# Recognition of a HicB family antitoxin by an antibody Fv

The target was a HicB family antitoxin from a toxin-antitoxin system of the Terrabacteria group: MSEKKRFLLRIDPRVYAAIEKWAADDLRSVNAQMEYVLSEALKRAGRYPRPRPAEEASEGRASDDGAPPDGDA

The starting binder was an antibody Fv: VH: QVQLQQSGAEVKKPGSSVKVSCKASGGSISDGPISWVRQAPGQGLEWMGGIDVFLDTTNYAQKFQGRVTITADESTSTAYMELSSLRSEDTAVYYCAQVSKRGGGLYYWGKGTLVTVSS VL: SYVLTQPPSASGTPGQRVAISCSGSNSNKEIINAHWYQQLPGAAPKLLIYSNSKRPSGVPDRFSGSNSGTSASLAISRLQSEDEADYYCAAYDISLDSLVFGGGTKVTVL

Computed backbone of the complex, before any changes:
């Protein structure tokens, strides 16, 4: 299991309260609910990352994954 | 239709451990958080803990912290609850239950697994 | 600690309305979203109400829920003999990351 990225999030308190209610309804912690909602949003946008630790990657696979698009020319 | 199929009844001695299974069919154990809820004879419902397989997170009720371990095997669509250091007051029916894909409480329930702890 | 208190029993005759309270009597914590579960004799619990007042598919509209902040209520209107069961409120305590059940209310149909 990979260690999760930590960062400070500053959001509107009313948005936070809404997430708290949603998390309580779905039986998740607030942190887990935020991660779930972001994951779902990424999936709907076609931006959800492929699973990584479950694959026995080769050098070729690492190449396919690692290249960001070139910047603006 | 989602169904949660639990393993059969068990008789255990004090001090031992039990591991109860919960297999999801017609859906996946990653579709929503799974909780383990127990009920001693003639008593109410008691939440023990849960797992979110999609997020790879677990949480436990304080009363059971250190004695309960909840795991899952997504390849077999099966969740597990292991309770260690069993005592006679752990005699209960153990239910698994899952929040549906649409959210909102524990919608799917297994039929329960009776665990009897006696000498 | 977060405790949900329910009356141990309630009763009514067919056609009457029965209400069951659920309160956080040992803390000033708000009940954010109450859930209600019905347990028929010998059966697993069944989700009856979630998010304070929402009914999942298949639950009749004679079951209704409400929440005033520190107290939630389940009402059964047009009581029927098949409603004789145990009813549990539940709420997720976000500070403990734990689901808490009330002690349960046995509803008897006279």

All structures and outcomes described here were computed, and none was measured in an experiment. Binder residues carry H: or L: for the heavy or light chain, and target residues have no prefix. Numbering is sequential along each chain.

The site centered on a target helix bearing E20 to D26 and the loop that followed it, L27 to S29. Side chains from both antibody chains surrounded L27, while R28 formed a salt bridge with H:D52. CDR-H2 also lay against a helical stretch that included Y36, S39 and K43.

## The light chain beside D25

The first variant substituted Y to H at position L:50, a framework site where the tyrosine only grazed D25. Predicted affinity rose, and this became the best design so far. The histidine formed a hydrogen bond to D25, which suggests that its shorter ring placed a donor better for the carboxylate.

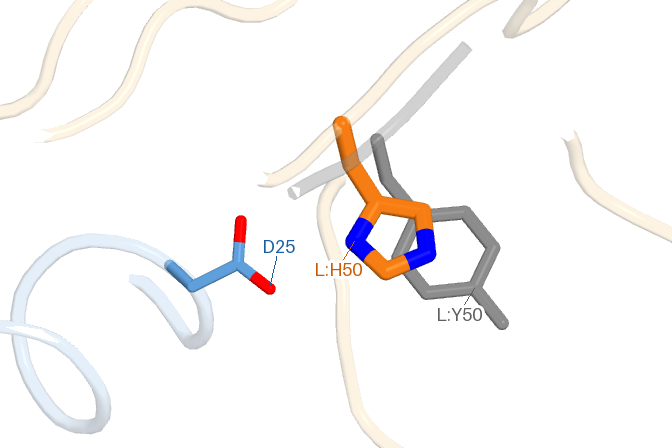
Y to H at position L:50 beside D25, with the old side chain gray, the new one orange and target residues blue. Here and below, any dashes link polar atoms that lie close in one sampled model; some don't hold up in repeat predictions, and the text doesn't count them.

## CDR-L3 and the L27 loop

The next substitution, Y to V at position L:92, replaced a ring that rested against A24, L27 and R28. The variant was a far poorer predicted binder. It could not be placed reliably on the target, probably because a short, branched side chain could not cover the same surface.

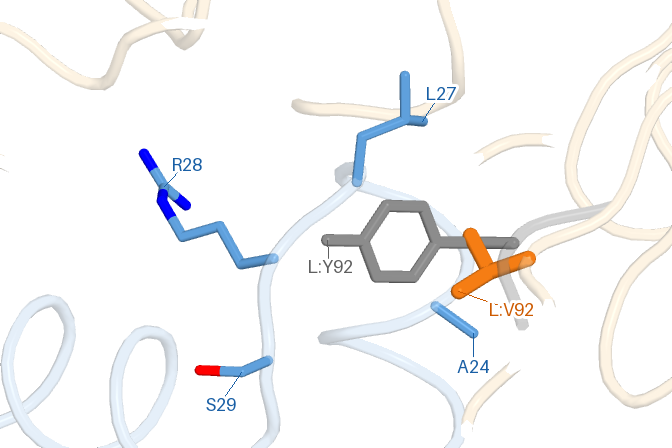
Y to V at position L:92, overlaid on the earlier pose with A24, L27, R28 and S29.

Nearby, L to D at position L:99 changed one of the side chains enclosing L27. This was predicted to destabilize the complex severely, and no dependable binding geometry emerged. A carboxylate buried against leucine would give up water without gaining a polar partner, a likely source of the penalty.

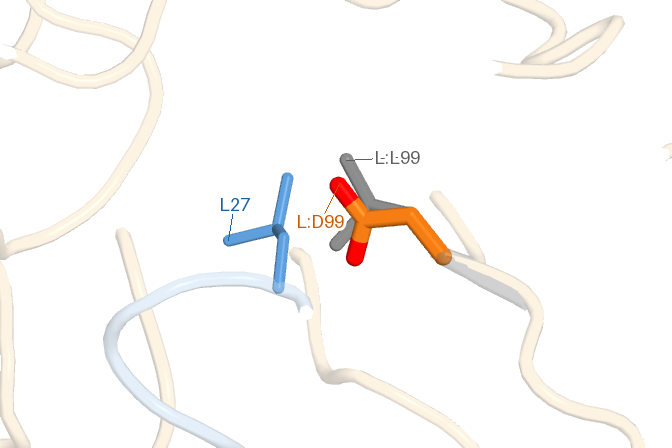
L to D at position L:99, overlaid on the earlier pose with L27.

D to N at position L:97 removed the charge from a residue touching S29. Predicted affinity was essentially unchanged, and the aspartate was retained. Asparagine made the same contact, so the charge appeared dispensable. H:K101 also picked up hydrogen bonds to S63 and D65 in the target's tail, with no net benefit.

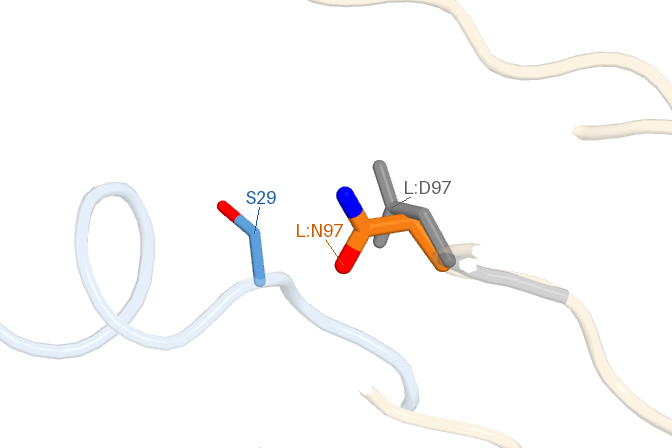
D to N at position L:97 beside S29, with the old binder overlaid on the new pose.

Y to F at position L:92 took the hydroxyl off the ring lying against A24, L27 and R28. The result was a comparable predicted binder, and tyrosine stayed. Phenylalanine met the same residues, implying that the ring mattered and the hydroxyl added little.

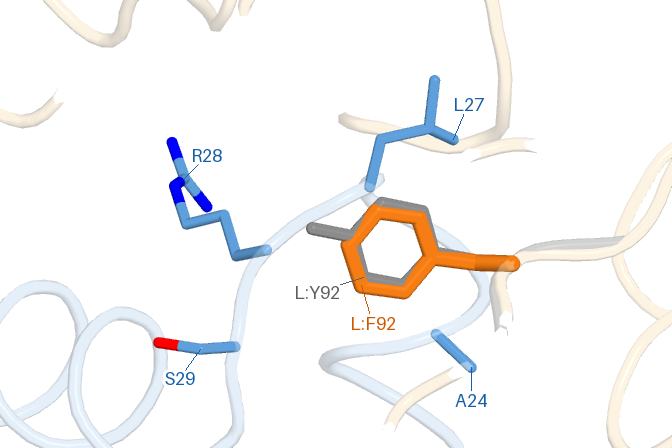
Y to F at position L:92 near A24, L27, R28 and S29, with the old binder overlaid on the new pose.

## CDR-L2 at D25

S to T at position L:51 added a methyl group to a residue whose backbone hydrogen-bonded to D25. Predicted affinity fell sharply, and the variant had no trustworthy pose. The earlier contact did not explain this, since threonine has the same backbone groups. Its branched side chain may have crowded its neighbors or strained the turn.

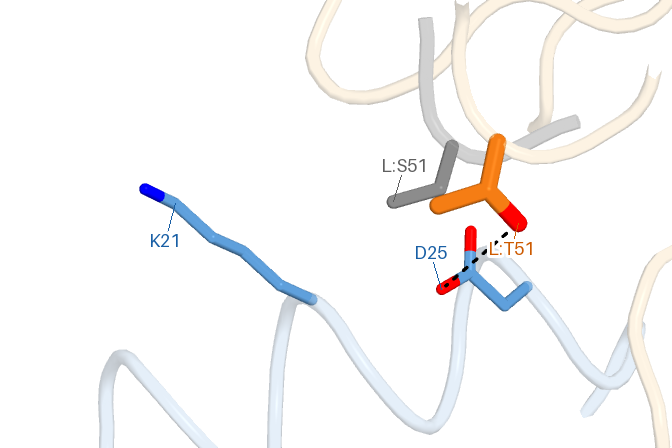
S to T at position L:51, with K21 and D25.

## CDR-L3 around A24

Y to S at position L:92 put a small polar group in place of the ring spanning A24, L27 and R28. The substitution was expected to reduce affinity. Serine still touched A24 and hydrogen-bonded to its backbone, but this apparently did not repay the lost packing on L27 and R28.

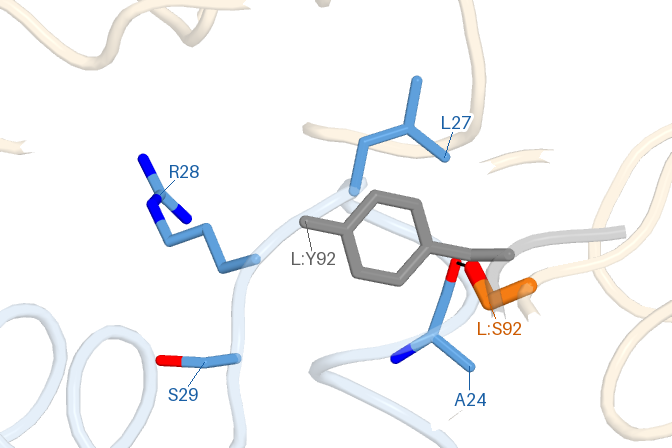
Y to S at position L:92, with A24, L27, R28 and S29.

I to T at position L:94 altered a nonpolar side chain that lay against E20 and A24. This was predicted to boost binding, and it joined L:H50 in the best design so far. Threonine kept the A24 contact and hydrogen-bonded to E20, plausibly suiting a partly charged surface better. The pose also shifted and L:H35 lost a hydrogen bond to the D25 backbone, so the cause may not have been purely local.

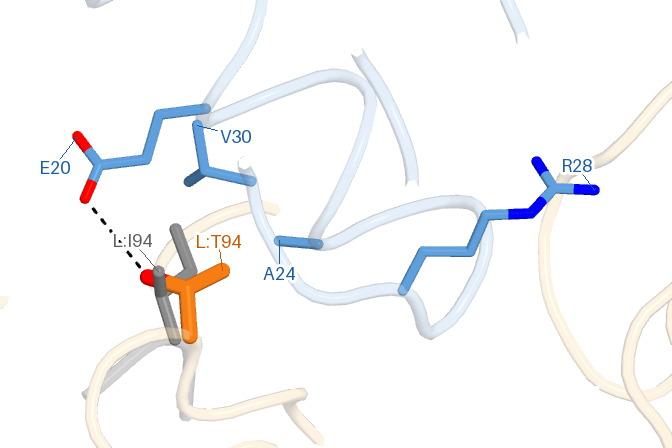
I to T at position L:94 near E20, A24, R28 and V30, with the old binder overlaid on the new pose.

On that background, Y to H at position L:92 offered A24, L27 and R28 a different ring. Predicted affinity fell steeply. Histidine still touched A24 and L27, but exchanged packing on R28 for a hydrogen bond to its backbone. The position seemed to need a large, mostly nonpolar aromatic face, although the contacts did not explain why serine had cost less than histidine or valine.

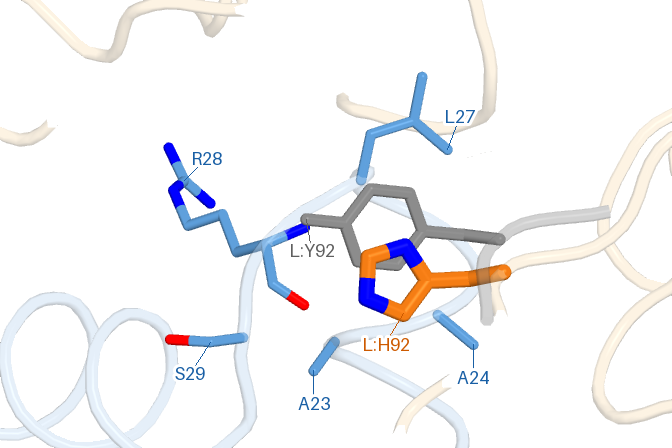
Y to H at position L:92, with A23, A24, L27, R28 and S29.

## CDR-H2 on the Y36 helix

F to Y at position H:54 added a hydroxyl to a ring resting on Y36 and S39. Predicted affinity hardly moved, and phenylalanine was kept. In a shifted pose, tyrosine preserved those contacts, reached K43 and hydrogen-bonded to E40 and K43. Such bonds may merely have replaced ones that these charged groups made with water.

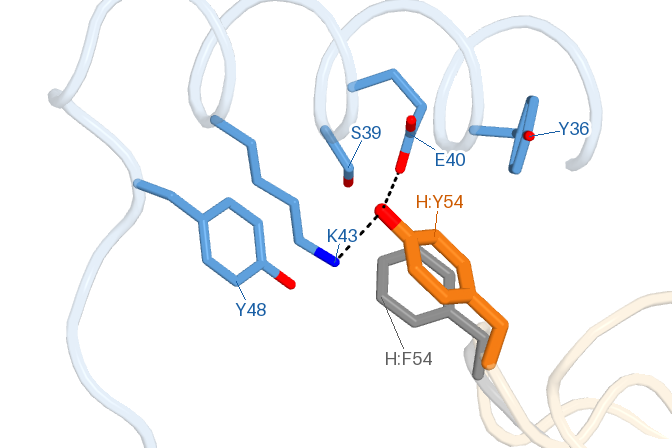
F to Y at position H:54, with Y36, S39, E40, K43 and Y48.

## The light chain at K21 and the target's tail

I to V at position L:32 shortened a CDR-L1 side chain in contact with K21. The variant was an equivalent predicted binder and was not carried forward. Valine still reached K21, so the extra carbon probably contributed little.

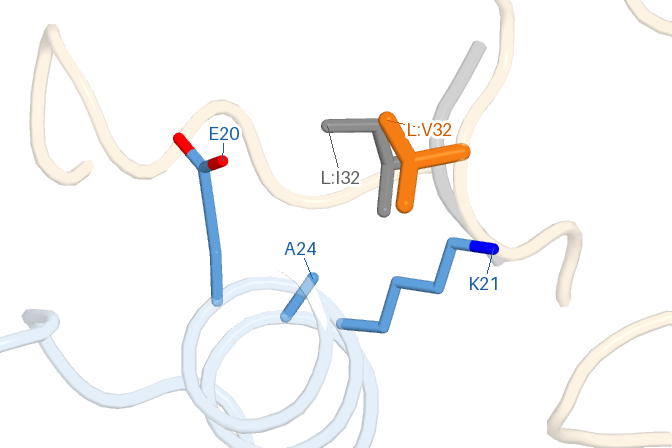
I to V at position L:32, with E20, K21 and A24.

R to S at position L:55 changed a CDR-L2 residue that hydrogen-bonded to the backbones of G71 and D72 and touched A73. Predicted binding stayed about level, and arginine remained. Serine made no persistent target contact, the pose moved, and L:H35 regained its bond to the D25 backbone. Either that bond compensated, or the probably flexible tail had offered little.

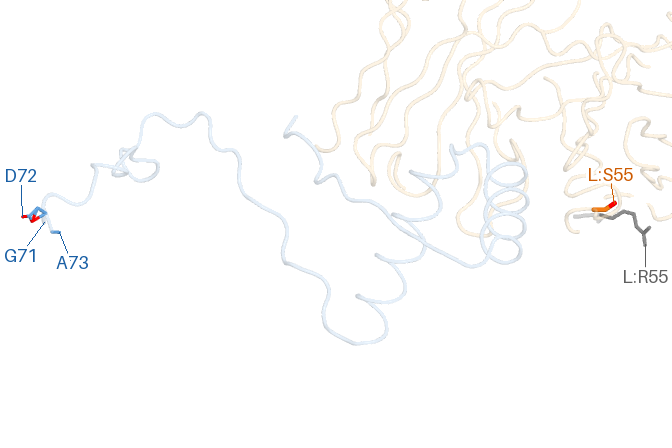
R to S at position L:55, with G71, D72 and A73.

S to I at position L:57 enlarged a residue lying against P68. No appreciable change in affinity was predicted, so serine stayed. Isoleucine touched P69 as well as P68, again suggesting that contact with the tail counted for little.

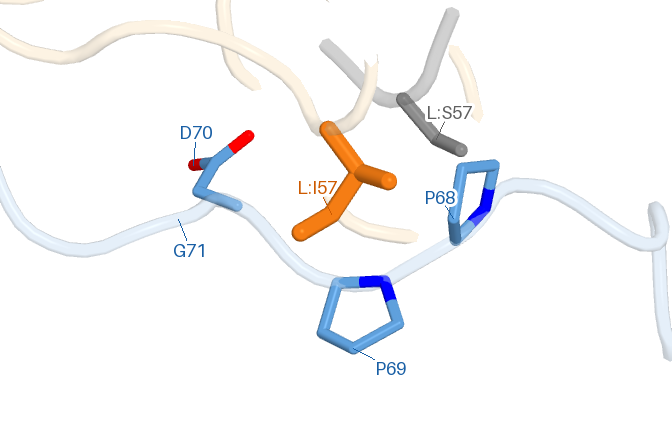
S to I at position L:57, with P68, P69, D70 and G71.

## The surroundings of L27 and D25

L to S at position L:99 replaced a packing partner of L27 with a small, uncharged residue. This was predicted to diminish binding. Serine scarcely reached L27, and the pose shifted. L:H35, L:H50 and L:S51 lost hydrogen bonds to D25, while H:G104 and L:N33 gained them and L:H35 bonded to the A24 backbone. Together with the aspartate result, this pointed to a need for nonpolar bulk, with negative charge an added liability.

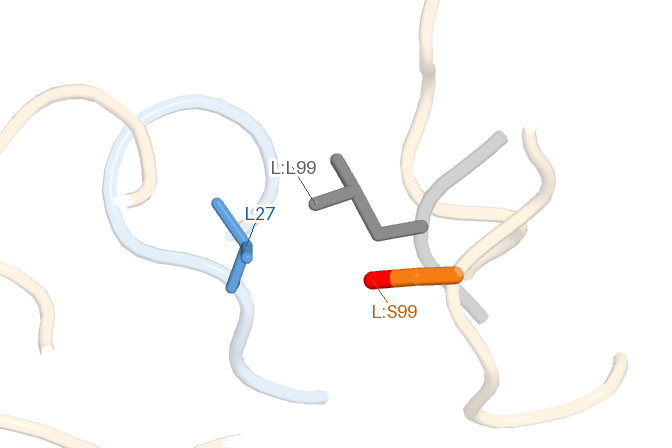
L to S at position L:99, with L27.

N to S at position L:33 shortened a CDR-L1 residue that hydrogen-bonded to the K21 backbone and leaned on D25. The substitution was predicted to stabilize the complex and entered the best design so far. Serine sat against A24 and D25 and hydrogen-bonded to the latter.

The neighbors rearranged too. L:H35 and L:H50 lost their hydrogen bonds to D25, and L:S51 now bonded to it through its side chain instead of its backbone. L:H35 bonded to the A24 backbone and touched L27. The smaller residue may have let this whole group fit more closely.

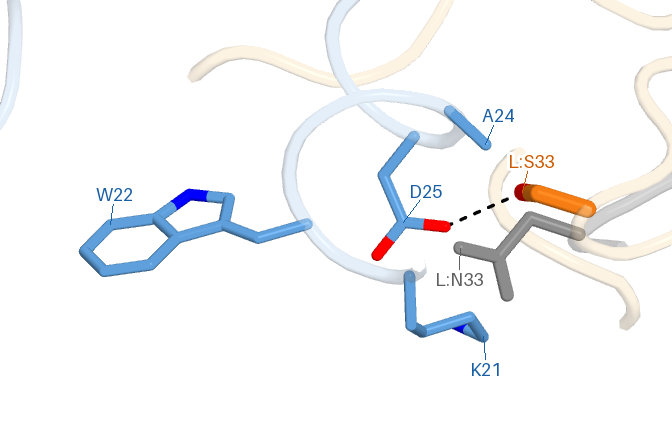
N to S at position L:33, with K21, W22, A24 and D25.

## CDR-H2 beside K43

With L:S33 in place, F to Y at position H:54 was tried again, the phenylalanine now touching Y36, S39 and K43. Predicted affinity was about the same, and the substitution was not kept. Tyrosine preserved the packing and added hydrogen bonds to E40 and K43, which probably only offset the cost of displacing water.

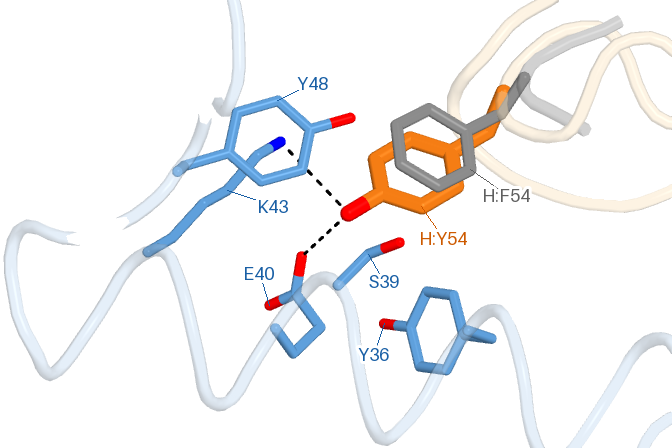
F to Y at position H:54 in the L:S33 background, with Y36, S39, E40, K43 and Y48.

## The whole interface

The best design overall was: VH: QVQLQQSGAEVKKPGSSVKVSCKASGGSISDGPISWVRQAPGQGLEWMGGIDVFLDTTNYAQKFQGRVTITADESTSTAYMELSSLRSEDTAVYYCAQVSKRGGGLYYWGKGTLVTVSS VL: SYVLTQPPSASGTPGQRVAISCSGSNSNKEIISAHWYQQLPGAAPKLLIHSNSKRPSGVPDRFSGSNSGTSASLAISRLQSEDEADYYCAAYDTSLDSLVFGGGTKVTVL

It combined Y to H at position L:50, I to T at position L:94 and N to S at position L:33. It was a far better predicted binder than the start, though its interface was modelled with only moderate confidence. Neither the L:H50 bond to D25 nor the L:T94 bond to E20 persisted in this model, so those bonds remained uncertain explanations of the gains.

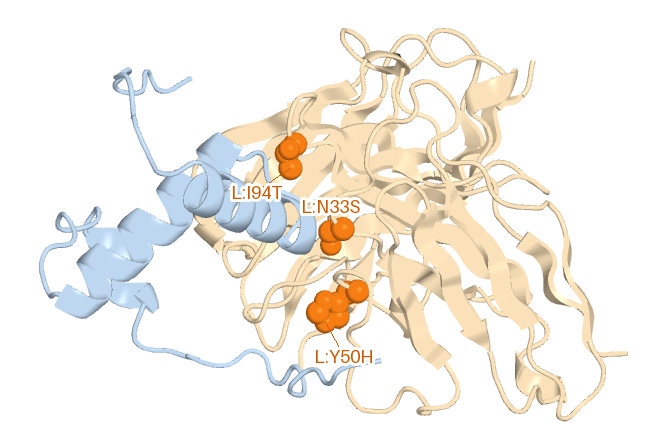
The final complex, with the target pale blue, the binder pale orange and side chains differing from the start as orange spheres.

The predictions favored nonpolar cover for the L27 loop: tyrosine or phenylalanine at L:92 and leucine at L:99. Along the acidic helix they favored compact polar residues, namely serine at L:33 and L:51, threonine at L:94 and histidine at L:50. The H:D52 salt bridge to R28 and the packing of H:V99 and H:L106 on L27 appeared in both the starting and final models, but were never tested by substitution.

Either phenylalanine or tyrosine served at H:54, and extra bonds to E40, K43 or the tail brought no predicted gain. The changes to avoid, according to the predictions, were valine, serine or histidine at L:92, a small polar or acidic residue at L:99, and the added branch of threonine at L:51.